Interviewer: The target is holo-[acyl-carrier-protein] synthase from Deltaproteobacteria bacterium ADurb.BinA179, and the binder is a nanobody, numbered sequentially rather than by an antibody scheme.

Target: MIIGVGIDIVDAGRISALLNKHGERFQQRVFTREEILYCRRMRDPSLHFSARFAAKEAAAKALGTGFSKGIRFIDIEVSHTGGTPKILFHNRARRIADDLGVSTAHVSISHEHLMAVAIVILEKIP

Starting design: QVQLVESGGGLVQAGGSLRLSCAASESLSDIYSMGWFRQAPGPEREFVATIRWSDGLTYYRNSVKGRFTISRDNAKNTVYLQMNNMKPEDTAVYYCAASDLPYTDLAEEYDYWGQGTQVTVSS

How does the nanobody sit?

Designer: Every structure and outcome here is a computational prediction, not a measurement. CDR3 makes most of the contacts. Its Leu101 and Pro102 lie against target helices around Phe26, while residues 104 to 106 follow the target loop from Phe67 to Arg72. The binder's Asp100 and Asp111 form salt bridges with target Arg25, and Asp111 also reaches Arg29. Outside CDR3, binder Asp30 pairs with target Lys21, and binder Arg52 with target Glu57.

Interviewer: What happens with p.Asp105Arg, in CDR3?

Designer: It scores far below the starting design. The aspartate rests against target Ser68 and Lys69 and hydrogen-bonds to the backbone of Lys69 and Gly70. Arginine yields no reliable pose, perhaps because it brings positive charge to a loop already carrying Lys69 and Arg72.

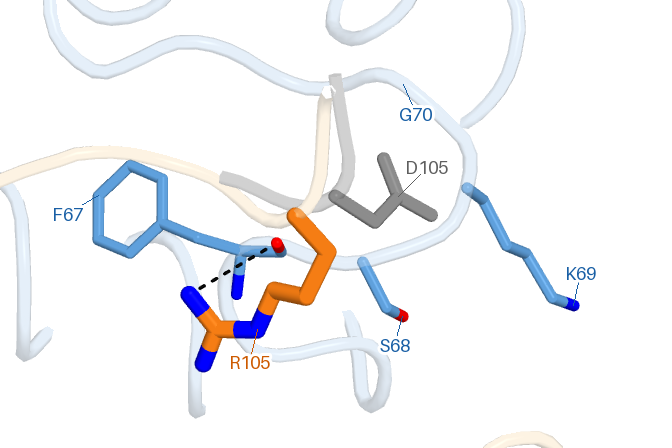
The edit p.Asp105Arg beside target Phe67, Ser68, Lys69 and Gly70, with the old side chain gray, the new one orange and target residues blue. The close-ups each come from a single predicted structure, whose polar contacts are dashed; some don't hold up in repeat predictions, and the text doesn't count them.

Interviewer: And p.Asp105Tyr?

Designer: That scores about level with the start, so aspartate stays. Tyrosine gives up the hydrogen bonds but lies against target Phe67 and Ser68, and binder Thr104 gains target Phe73. The new packing may offset the loss, suggesting that negative charge is optional here.

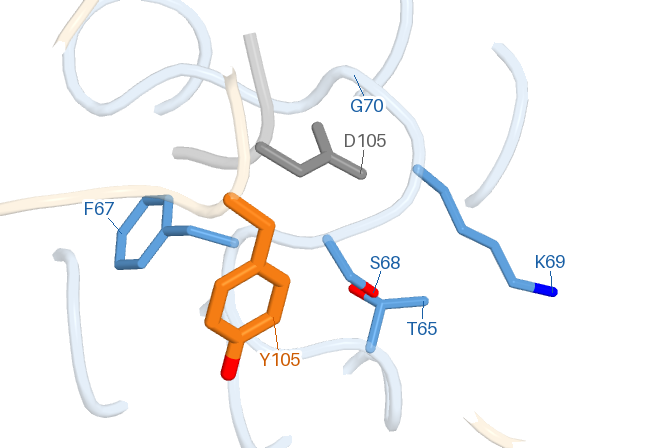
The edit p.Asp105Tyr with target Thr65 and Phe67 through Gly70.

Interviewer: What about p.Ser54Phe, in CDR2?

Designer: It is predicted to boost binding and becomes the best design so far. Serine only grazes target Arg14, whereas phenylalanine packs against it, plausibly because a flat ring suits arginine's broad side chain. Binder Tyr32 also gains target Leu18, and binder Thr104 gains target Phe73.

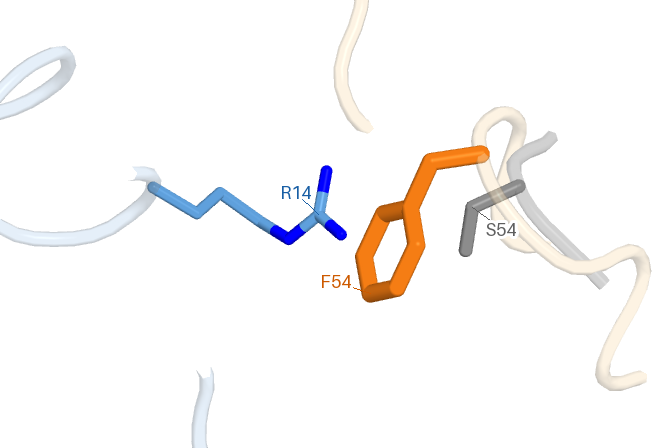
The edit p.Ser54Phe beside target Arg14.

Interviewer: Suppose the next step is p.Phe54Lys.

Designer: Predicted binding diminishes, so phenylalanine is kept. Lysine hardly reaches target Arg14, and the two positive charges may repel. The salt bridge from binder Asp100 to target Arg25 also disappears.

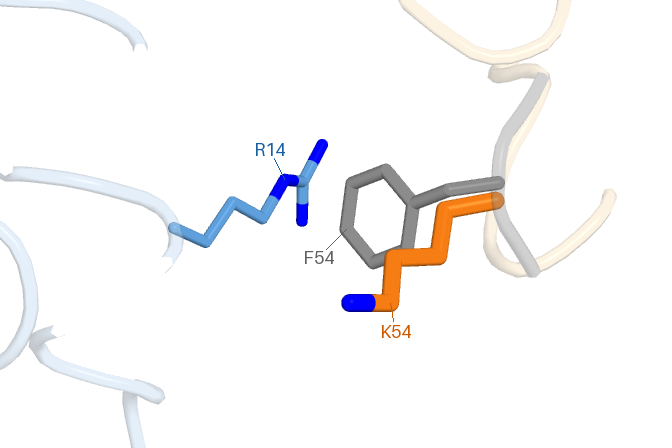
The edit p.Phe54Lys beside target Arg14.

Interviewer: Back in CDR3, how does p.Leu101Asn fare?

Designer: Far below the best design so far, and it is dropped. Leucine nestles among target His22, Arg25, Phe26 and Arg29, while asparagine keeps only Arg29. A shorter, polar side chain seems a poor match for those rings and the hydrocarbon stems of the arginines.

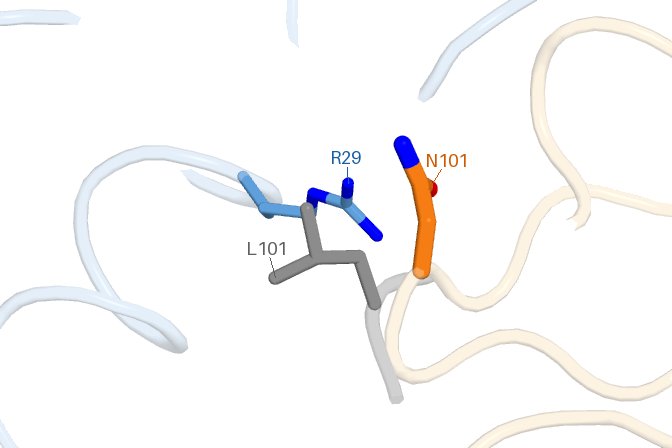
The edit p.Leu101Asn near target Arg29, with the old binder laid onto the new pose.

Interviewer: What does p.Asp111Leu do, further along that loop?

Designer: It is predicted to diminish binding sharply, so Asp111 remains. Salt bridges to target Arg25 and Arg29 give way to simple packing on Arg25. Binder Leu101 and Pro102 lose contacts too, so the acid may help seat the whole loop.

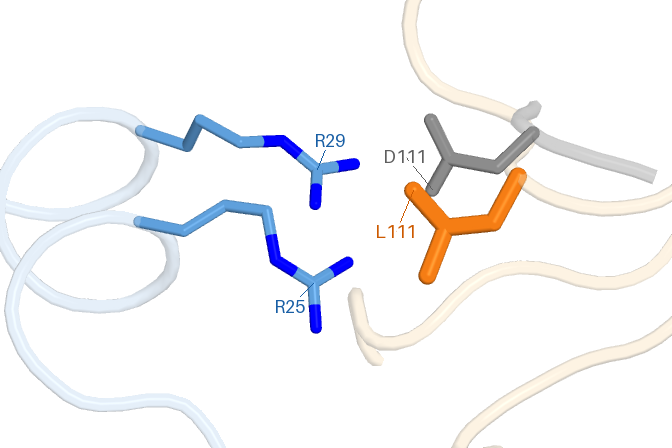
The edit p.Asp111Leu with target Arg25 and Arg29.

Interviewer: And p.Tyr32Ile, in CDR1?

Designer: This scores far below the best design so far and is discarded. Both side chains touch target Leu18, so that contact doesn't explain it. With isoleucine, binder Leu101, Thr104 and Glu109 each lose a packing partner, which suggests the ring helps support CDR3.

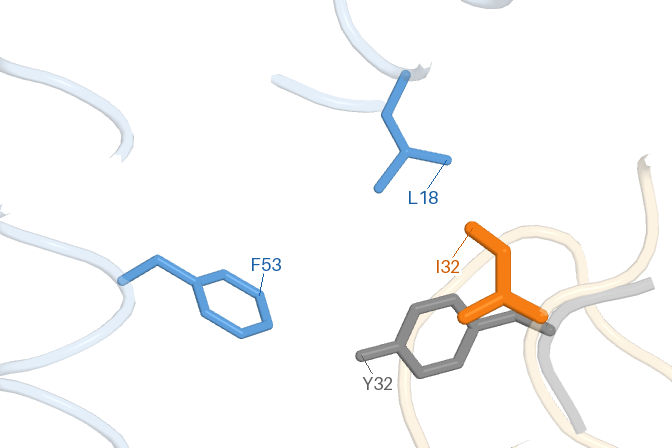
The edit p.Tyr32Ile with target Leu18 and Phe53.

Interviewer: How about p.Tyr59Met, in CDR2?

Designer: It scores above the best design so far and takes its place, keeping Phe54. Tyrosine merely brushes target Thr65, Gly66 and Phe67, while methionine settles against Phe67 and Ser68. Its flexible, nonpolar chain probably follows this loop better than a rigid ring.

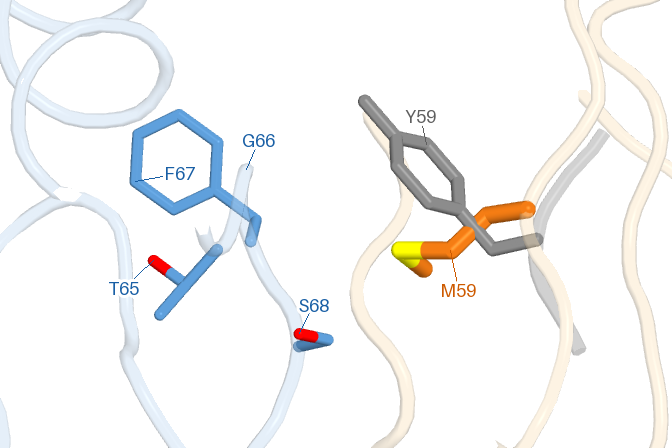
The edit p.Tyr59Met with target Thr65, Gly66, Phe67 and Ser68.

Interviewer: What comes of p.Tyr103Ala, in CDR3?

Designer: A predicted boost to binding, and the edit is carried forward with Phe54 and Met59. Tyrosine only skims target Phe67 and Phe73, and alanine is just as loosely placed by Arg29 and Phe73. However, the backbone of binder Pro102 gains a hydrogen bond to target Arg29. Removing bulk may let the loop settle into that position.

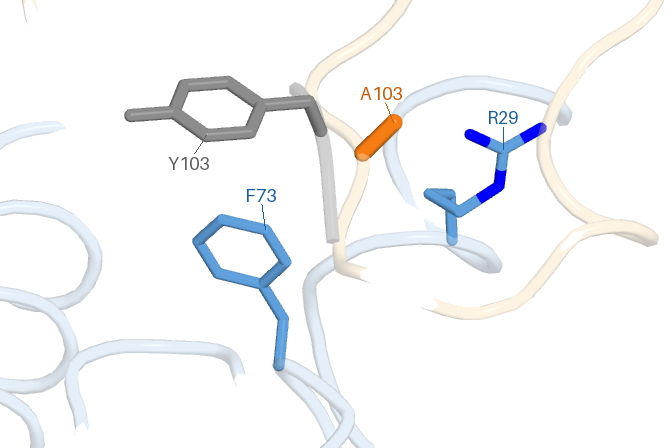
The edit p.Tyr103Ala with target Arg29 and Phe73.

Interviewer: What is the result of p.Leu101Gly?

Designer: Predicted binding falls steeply, and leucine is retained. Glycine abandons the packing on target His22, Arg25 and Arg29 and scarcely meets Phe26. The pose shifts, and binder Pro102 loses target Leu18, Phe26 and its hydrogen bond to Arg29. Leucine appears to anchor this stretch.

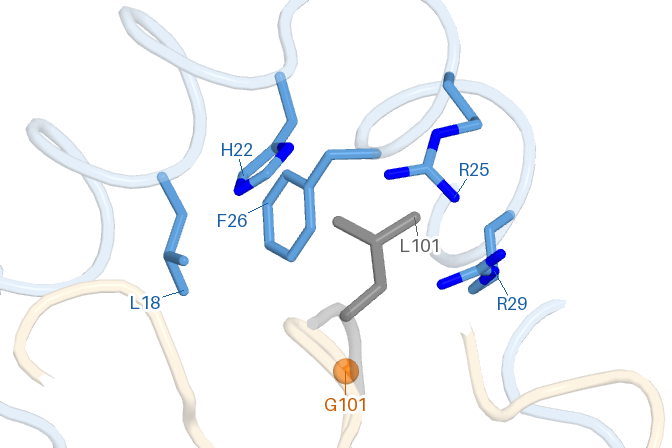
The edit p.Leu101Gly with target Leu18, His22, Arg25, Phe26 and Arg29.

Interviewer: And p.Leu101Tyr?

Designer: It too scores far below the best design so far and is set aside. Tyrosine touches the same target residues as leucine, but binder Pro102 loses both target Leu18 and the hydrogen bond to Arg29. The larger ring may displace its neighbour. Taken with asparagine and glycine, this suggests the site needs leucine's size and shape as well as its nonpolar character.

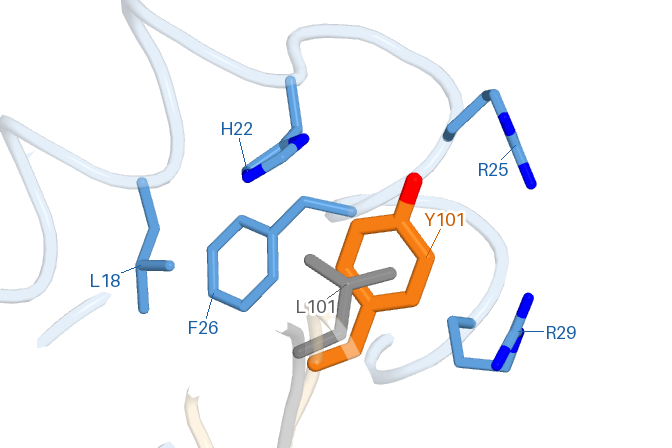
The edit p.Leu101Tyr with target Leu18, His22, Arg25, Phe26 and Arg29.

Interviewer: Where does p.Ala103Gln land?

Designer: Far below the best design so far, so alanine stays. Glutamine makes only glancing contact with target Phe67 and Phe73, much as tyrosine does. Binder Asp111 regains a salt bridge to target Arg29, but binder Pro102 loses its hydrogen bond there. Both larger residues lack that bond, which is consistent with a preference for something small.

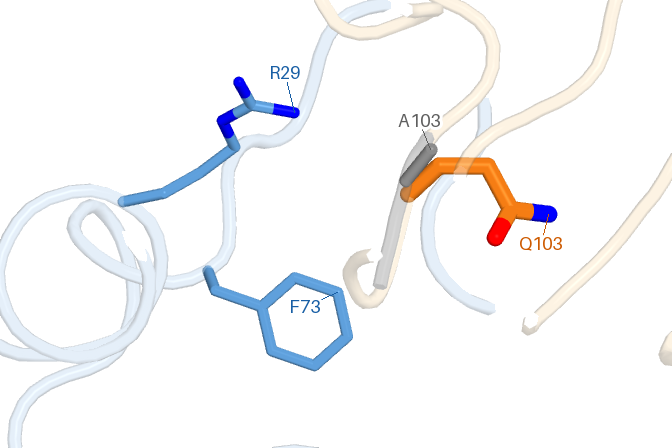
The edit p.Ala103Gln with target Arg29 and Phe73.

Interviewer: What about p.Asp100Tyr, also in CDR3?

Designer: Predicted binding is essentially unchanged, and the edit is not adopted. Tyrosine still leans on target His22 but loses the salt bridge to Arg25. That bridge may matter little because binder Asp111 also pairs with this arginine.

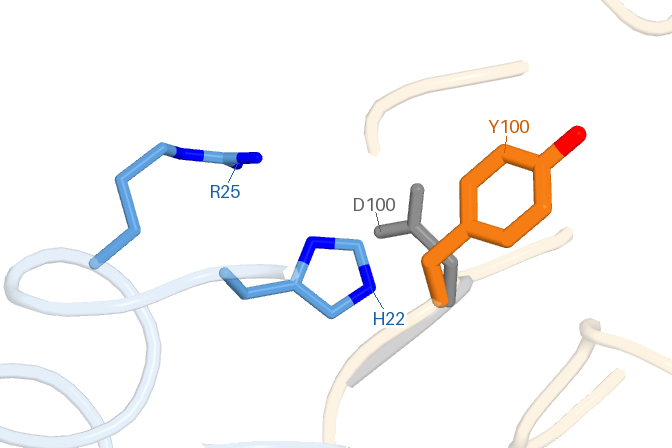
The edit p.Asp100Tyr with target His22 and Arg25.

Interviewer: How does p.Tyr32Phe compare?

Designer: It scores about even with the best design so far, which keeps its tyrosine. Phenylalanine preserves the contact with target Leu18. Given the isoleucine result, the aromatic ring seems to matter and the hydroxyl seems dispensable.

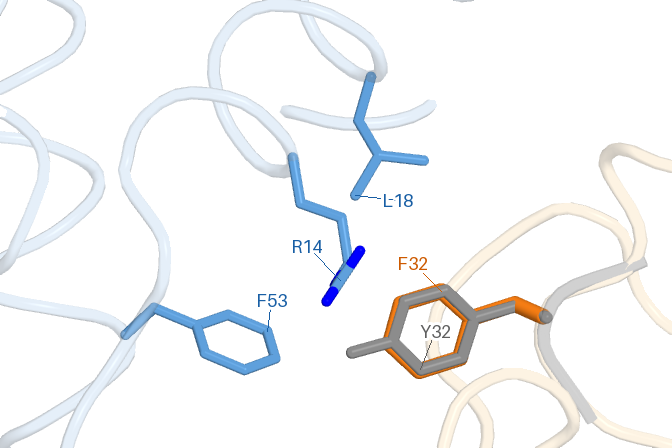
The edit p.Tyr32Phe with target Arg14, Leu18 and Phe53.

Interviewer: And p.Asp100Gln?

Designer: The prediction hardly moves, so aspartate is left in place. Like tyrosine, glutamine keeps the contact with target His22 and forfeits the salt bridge to Arg25. This position apparently tolerates quite different side chains.

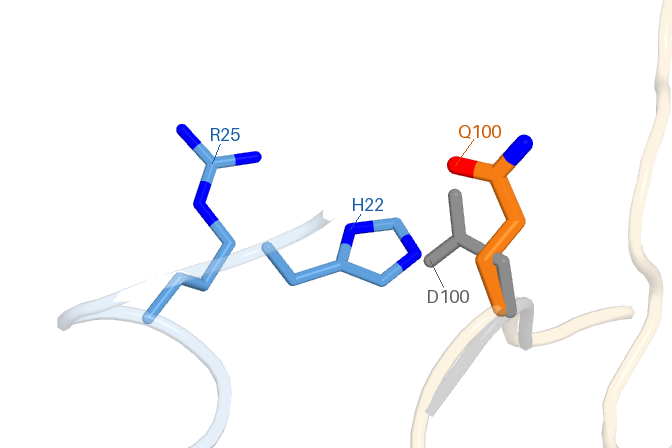
The edit p.Asp100Gln with target His22 and Arg25.

Interviewer: Which design comes out best overall?

Designer: The one combining p.Ser54Phe, p.Tyr59Met and p.Tyr103Ala. It scores far above the start, and its interface is predicted with confidence.

Final design: QVQLVESGGGLVQAGGSLRLSCAASESLSDIYSMGWFRQAPGPEREFVATIRWFDGLTMYRNSVKGRFTISRDNAKNTVYLQMNNMKPEDTAVYYCAASDLPATDLAEEYDYWGQGTQVTVSS

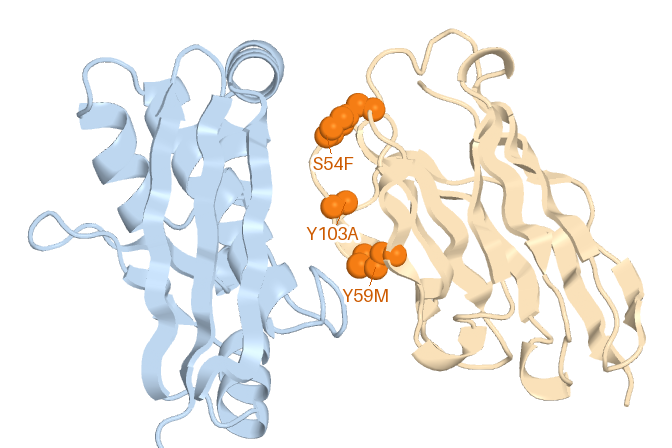
The whole final complex, with the target pale blue, the binder pale orange and the side chains that differ from the start as orange spheres.

Interviewer: So what does this target want from a binder?

Designer: The predictions favor a snug nonpolar core with acids around it. On the binder, that means leucine at 101 among target His22, Arg25, Phe26 and Arg29. Beside it, binder Pro102, which no edit probes, covers target Leu18, Phe26, Val30, Phe53 and Phe73. A small residue at binder 103 appears to help that proline's backbone bond to target Arg29. Of the binder's acids, Asp111 facing target Arg25 seems important, whereas Asp100 is replaceable and position 105 accepts aspartate or tyrosine.

Outside CDR3, they favor an aromatic ring at binder 32 against target Leu18, phenylalanine at binder 54 against target Arg14, and methionine at binder 59 against target Phe67 and Ser68.

They argue against positive charge at binder 54 or 105, a smaller, polar or bulkier replacement at 101, a long side chain at 103, and losing either the ring at 32 or the acid at 111.